The target is a phage regulatory CII family protein from Desulfovibrio desulfuricans.

Target sequence: MQHVIPAETLRGMSLQAAFRLAVALSRHSDPEIAAVMGWSKSVENRVFSNENYYPSLPNLAKFCDAVGNTIVPQHVMANYNAVAEQCDPIDAVKLLSAMGSLFARMGSVAKEGEAALANDGKVDAAEAKRILRRLQDVICECSGMMAGLQARIEAEK

Starting minibinder: MSRRERRRIKREFKRIIDALIEVLRELLRMLERMNPTSEELRERVEGFREFLDDVIRARRALRRL

All structures and effects on binding here were computed rather than measured, so treat them as plausible guesses.

## Trial 1: F48R

F48R came out far behind the starting design in the prediction. Phe48, on the binder's second helix, had rested against the target's Met99, Leu102 and Phe103, and with arginine the binder could not be placed reliably. A charge was probably a poor match for that greasy patch.

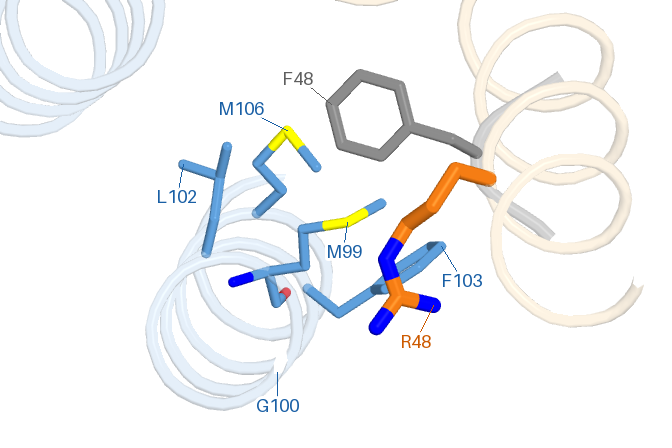
F48R, with the old side chain in gray, the new one in orange, and target residues including Met99, Leu102 and Phe103 in blue. In every panel, a dashed line is a polar contact in that particular model; the text follows the consensus of the predictions, so the two can differ.

## Trial 2: M34F/V45L/F51Y

The prediction put M34F/V45L/F51Y level with the start, which remained the current lead. Phenylalanine at binder position 34 kept methionine's contacts with target Leu95, Leu149 and Arg152, and position 45 still only grazed target Met99. Tyrosine at 51 held on to target Met106 but lost Phe103.

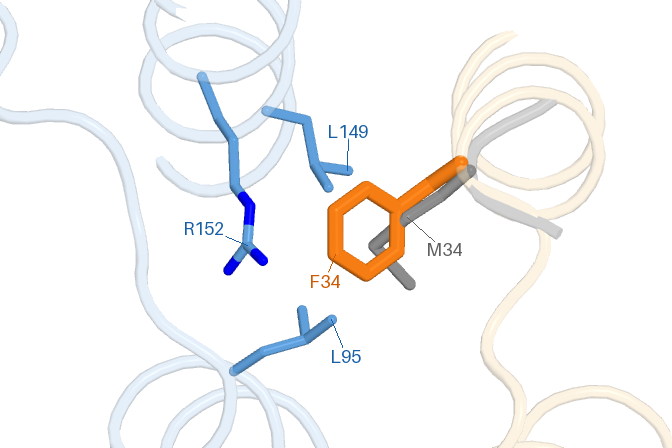
M34F beside target Leu95, Leu149 and Arg152.

## Trial 3: E12R/F13V/L62E

E12R/F13V/L62E fell behind in the prediction, with no dependable model of the complex. On the binder's first helix, Phe13 had covered target Ala128, Ile131, Leu132 and Leu135. Binder Glu12 had touched target Leu132, while position 62 had no regular partner. Shrinking the phenylalanine is a plausible cause, but it was not tested alone.

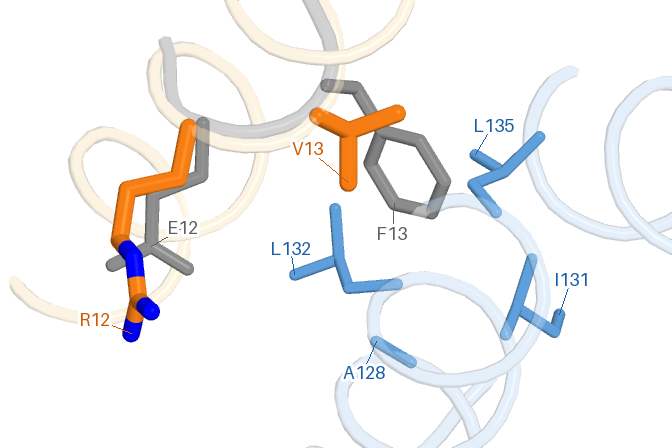
F13V and E12R near target Ala128, Ile131, Leu132 and Leu135.

## Trial 4: I9F

I9F came out ahead in the prediction and became the current lead. Isoleucine, early in the first helix, had reached target Ala125 and Ala128. The ring instead met target Ala116, Leu117, Ala128, Ile131 and Leu132, suggesting a better fit to this nonpolar surface. Binder Met1 and Lys10 also gained contacts, while binder Phe13 and Phe48 gave up some packing.

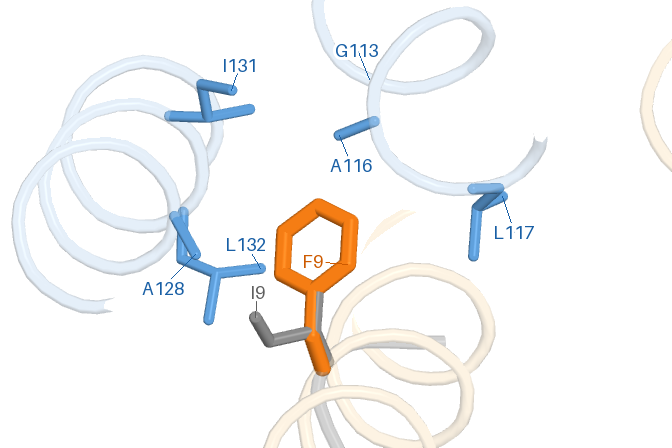
I9F among target Ala116, Leu117, Ala128, Ile131 and Leu132.

## Trial 5: A19V/M34I/F48L

With A19V/M34I/F48L, the design moved ahead in the prediction, and all three replacements were carried forward. Binder Val19 settled against target Ile139, which alanine had only brushed. Position 34 traded target Leu95 and Arg152 for Leu149 and Ile153, while position 48 kept target Met99 and exchanged Phe103 for Met106. Each change paired nonpolar side chains, and none can be credited separately.

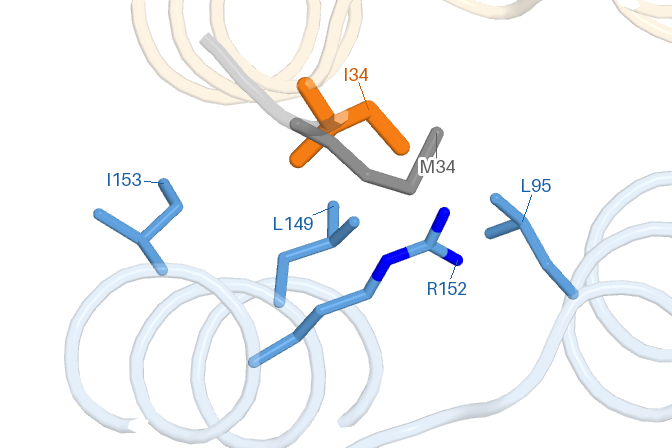
M34I with target Leu95, Leu149, Arg152 and Ile153.

## Trial 6: E12R/F13L/M30L

E12R/F13L/M30L made little difference to the prediction and was not kept. Binder Arg12 added hydrogen bonds to the backbone of target Leu25 and Ser26, but the smaller side chain at 13 lost target Ile131 and Leu135, retaining only Leu132. Leucine at 30 had the same partners as methionine. Gains and losses may have cancelled.

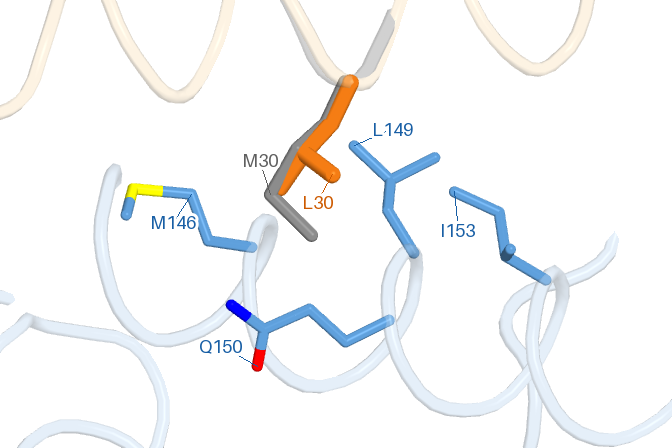
M30L against target Met146, Leu149 and Gln150.

## Trial 7: F9R/L31I/R44I

F9R/L31I/R44I landed far behind the current lead in the prediction. Arginine at 9 lost target Leu132, and isoleucine at 31 lost target Leu95 and Met99. At 44, isoleucine gave up both the packing and the backbone hydrogen bond to target Leu96. Contacts thinned at both ends of the interface, so the blame could be shared.

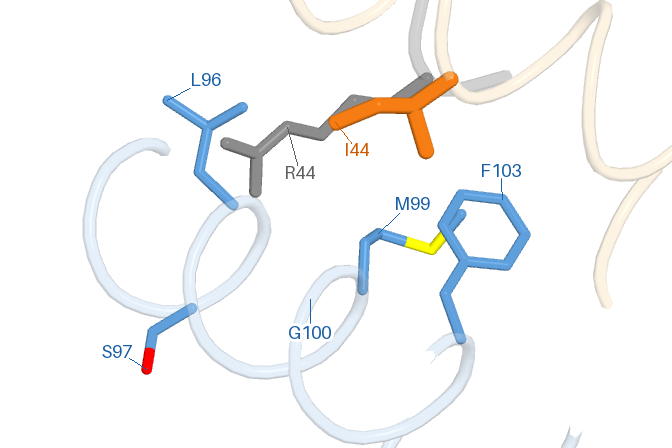
R44I near target Leu96, Met99 and Phe103.

## Trial 8: K10R/L20K/E40K

The prediction placed K10R/L20K/E40K far behind. Position 10 lost its salt bridge to target Asp120, while position 40 still touched target Leu96. Binder Lys20 formed a hydrogen bond to target Gln136 but brought a charge against Leu135 and Ile139, a likely cost in the middle of a hydrophobic strip. The binder also shifted, and its Phe9 and Phe13 lost contacts with target leucines.

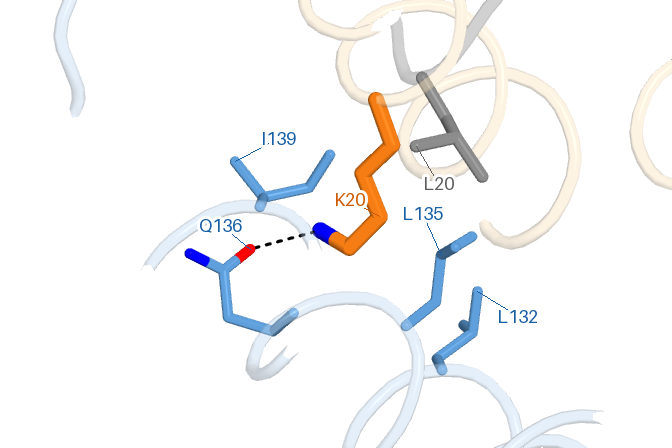
L20K beside target Leu132, Leu135, Gln136 and Ile139.

## Trial 9: M1N/L31F/I34W

M1N/L31F/I34W trailed the current lead in the prediction. Asparagine released the binder's N-terminus from target Asp124 and Ala125, and phenylalanine at 31 found no new partners. Binder Trp34 added target Leu95 and Arg152, plus a hydrogen bond to target Glu156. Either the added bulk or the lost terminal contacts may have outweighed that wider footprint.

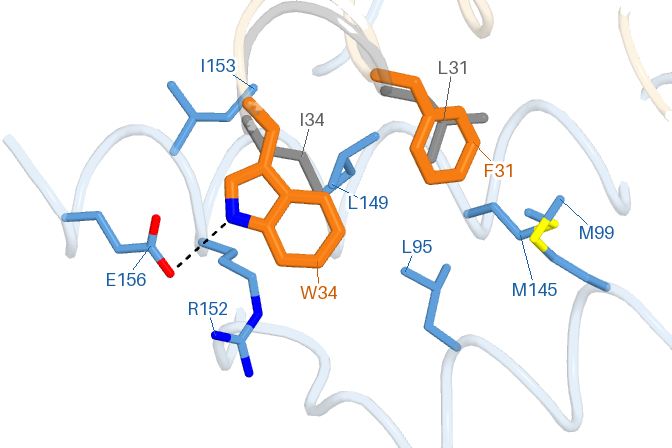
I34W and L31F with target Leu95, Met99, Leu149, Arg152, Ile153 and Glu156.

## Trial 10: R44V

On its own, R44V came out far behind in the prediction. Valine still touched target Met99 and Phe103, but lost arginine's packing and backbone hydrogen bond to target Leu96. Valine is short and branches at its beta carbon, so limited reach and a poor fit to the second helix could both have mattered.

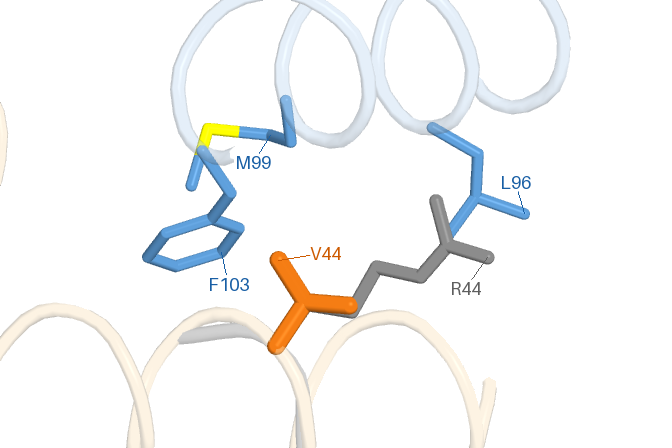
R44V facing target Leu96, Met99 and Phe103.

## Trial 11: F9H

F9H finished about even in the prediction, so the binder kept Phe9. In the current lead, that ring lay on target Ala128 and Leu132, whereas histidine touched only Ala128. New contacts from binder Phe13 and Arg15 may have compensated, though others were lost. Broad nonpolar coverage was apparently not the whole story at position 9.

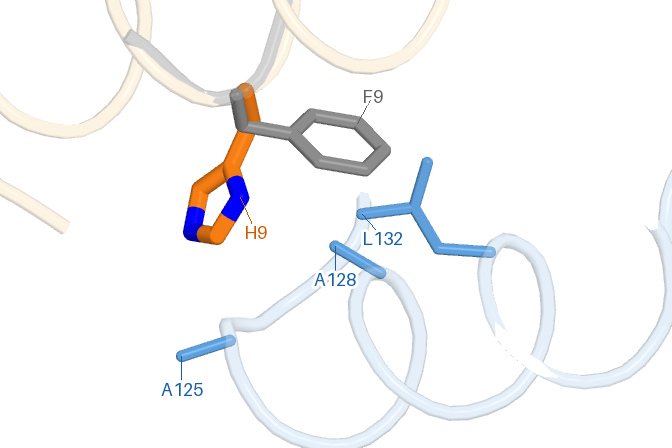
F9H near target Ala125, Ala128 and Leu132.

## Trial 12: I34E

I34E dropped behind in the prediction. At the end of the first helix, glutamate gained a salt bridge to target Arg152 but abandoned target Leu149 and Ile153. It also sat near the target's negatively charged Glu156. Lost packing and repulsion probably cost more than the salt bridge returned.

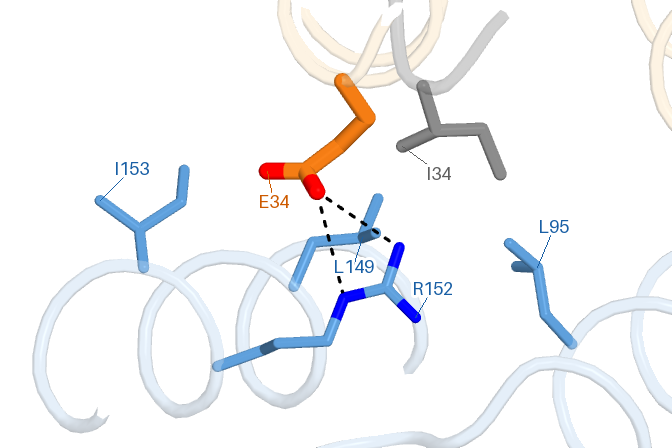
I34E beside target Leu149, Arg152 and Ile153.

## Trial 13: F9W/L27F/A61S

The prediction for F9W/L27F/A61S was roughly a tie, leaving the current lead in place. Binder Trp9 added target Ala116, Leu117 and Ile131, and a hydrogen bond to the backbone of target Ala128. Phenylalanine at 27 added target Leu149, while serine at 61 found no lasting partner. The larger rings seemed to fit, and the contacts do not explain why they brought no gain.

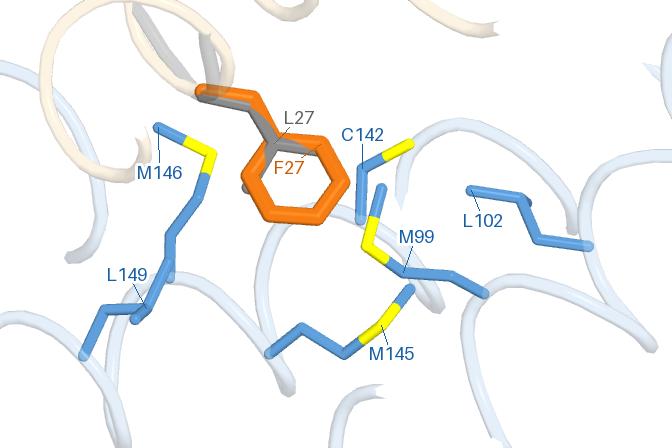
L27F among target Cys142, Met145, Met146 and Leu149.

## Trial 14: L20F/E26Q/R44K

L20F/E26Q/R44K came out behind in the prediction. Binder Phe20 spread from target Ile139 onto Met106, Leu135 and Val138, but binder Phe13 and Val19 lost packing, perhaps through crowding. Glutamine at 26 stayed on target Met146. Lysine at 44 preserved arginine's packing without its hydrogen bond, which was another possible cost.

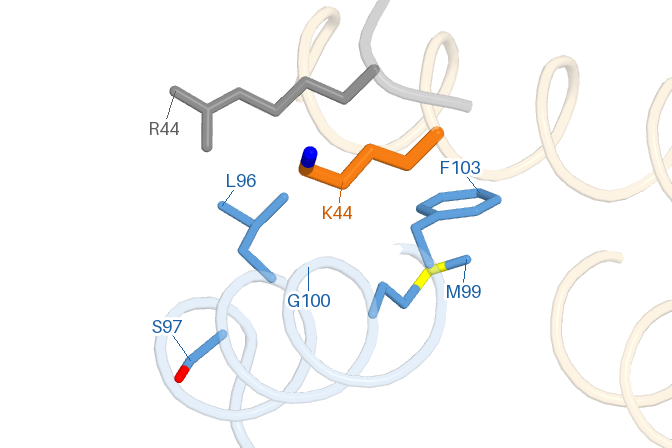
R44K with target Leu96, Met99 and Phe103.

## Trial 15: R29E

R29E left the prediction essentially unchanged and was not adopted. Neither side chain at this first-helix position engaged the target consistently, which probably explains why reversing the charge was tolerated. A new hydrogen bond from binder Glu26 to target Ser14 brought no evident advantage.

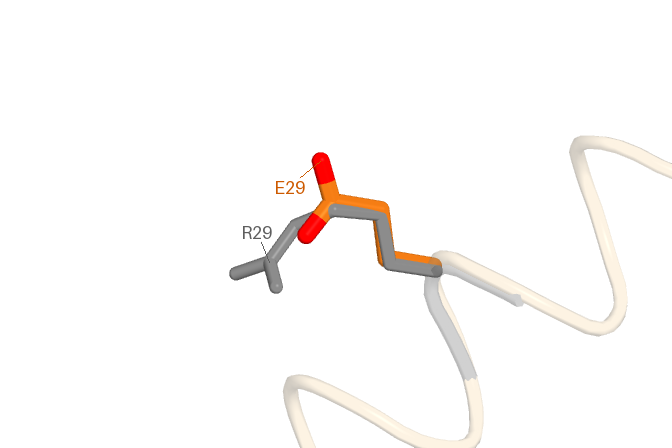
R29E, with no target residue close enough to be drawn.

## Trial 16: F9M/E40D/R44L

F9M/E40D/R44L kept pace with the current lead in the prediction without displacing it. Methionine at 9 retained target Ala128 and Leu132, while the shorter aspartate at 40 only skimmed target Leu96. Binder Leu44 touched target Met99 and Phe103 without a hydrogen bond, just as valine had, so these contacts do not explain the contrast with trial 10. Leucine's greater ease in a helix might, although the accompanying replacements could also have compensated.

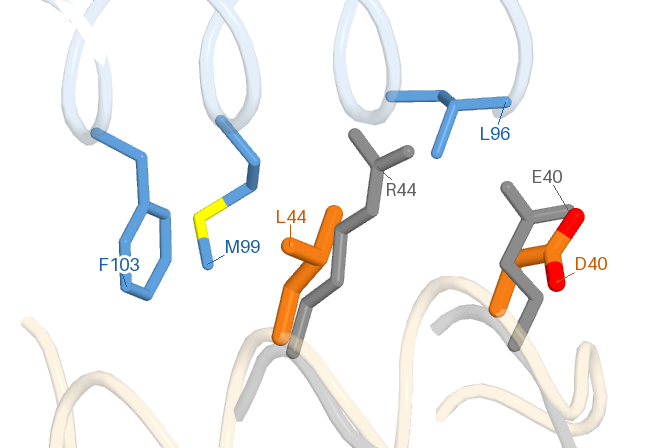
R44L and E40D near target Leu96, Met99 and Phe103.

## Trial 17: R33L

R33L came out neither ahead nor behind in the prediction, and arginine stayed. Both side chains leaned on target Ile153 from late in the first helix. The hydrocarbon portion of arginine presumably already supplied what leucine could offer.

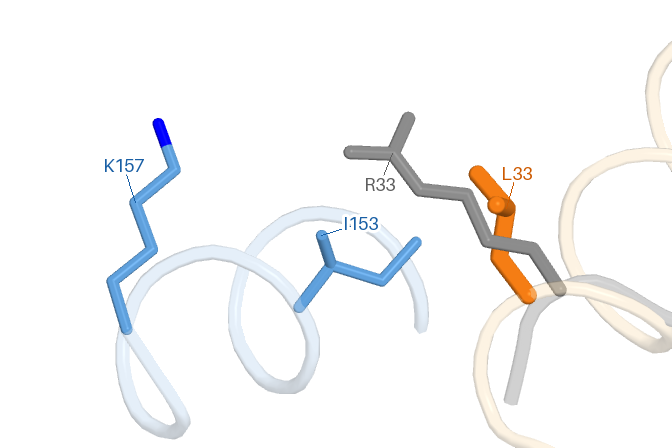
R33L beside target Ile153 and Lys157.

## Trial 18: A58L

The prediction hardly moved with A58L, which was not carried forward. Leucine reached from the second helix to target Ala110 and Glu114, where alanine had made no consistent contact. This partly charged patch may offer little reward for extra hydrophobic bulk.

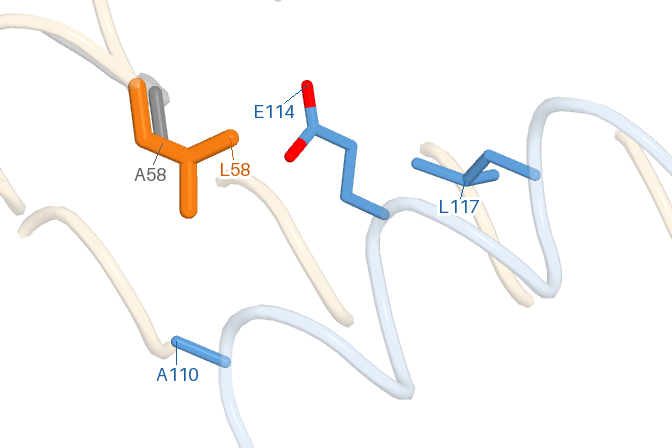
A58L facing target Ala110, Glu114 and Leu117.

## Trial 19: E12R/E22I/M30D

E12R/E22I/M30D pulled ahead in the prediction and became the current lead. Binder Ile22 lay against target Gln16, Ala17 and Arg20, where glutamate had lacked a stable partner. Aspartate at 30 lost target Met146, but kept Leu149 and formed a hydrogen bond to Gln150. Arginine at 12 stayed on target Leu132.

Binder Arg15, Val19 and Glu26 also picked up target Ser26, Leu21 and Ser14, respectively. Closer engagement of the target's N-terminal region is a reasonable explanation, although none of these replacements was tested alone.

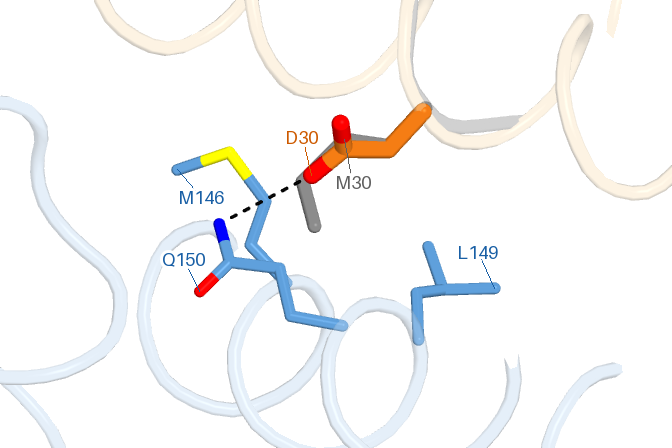
M30D with target Met146, Leu149 and Gln150.

## The resulting design

The best design overall came from trial 19 and carried I9F/E12R/A19V/E22I/M30D/M34I/F48L. It came out far ahead of the start in the prediction, with a confidently modelled interface.

Final sequence: MSRRERRRFKRRFKRIIDVLIIVLRELLRDLERINPTSEELRERVEGLREFLDDVIRARRALRRL

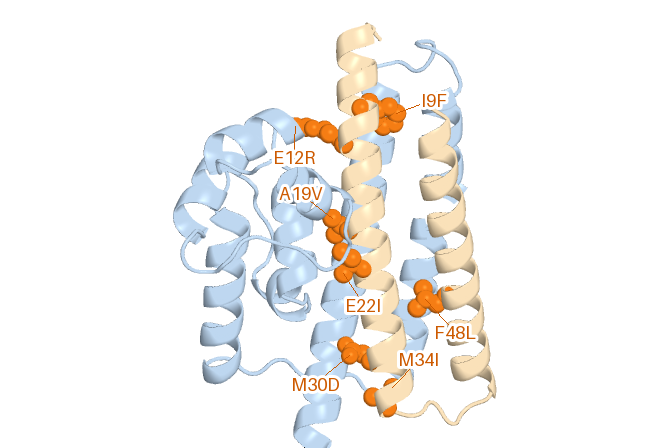
The whole final complex, with the target in pale blue, the binder in pale orange and the side chains that differ from the start as orange spheres.

## What this target wants from a binder

The predictions favored a largely hydrophobic first-helix face running along the target from Ala128 to Ile153, carried by binder positions 9, 13, 16, 19, 20, 23, 27, 31 and 34. At 9, phenylalanine was preferred to isoleucine, the only gain traced to a single replacement. Histidine matched it, as did variants containing tryptophan or methionine. Phenylalanine suited position 13, leucine 20 and 31, and isoleucine 34. Along the flanks, the favored combination had binder Ile22 against the target's N-terminal region and binder Asp30 hydrogen bonded to target Gln150.

On the second helix, binder positions 41, 44, 48 and 51 covered the target's nonpolar patch from Leu95 to Met106. The predictions favored leucine or phenylalanine at 48 and arginine at 44, where leucine was also tolerated in combination.

The clearest things to avoid were arginine at 48, valine at 44 and glutamate at 34. Arginine at 9, valine at 13, lysine at 20 and isoleucine at 44 were also suspect, though seen only alongside other replacements. Extra bulk at 27 or 58 added contacts without improving predicted binding.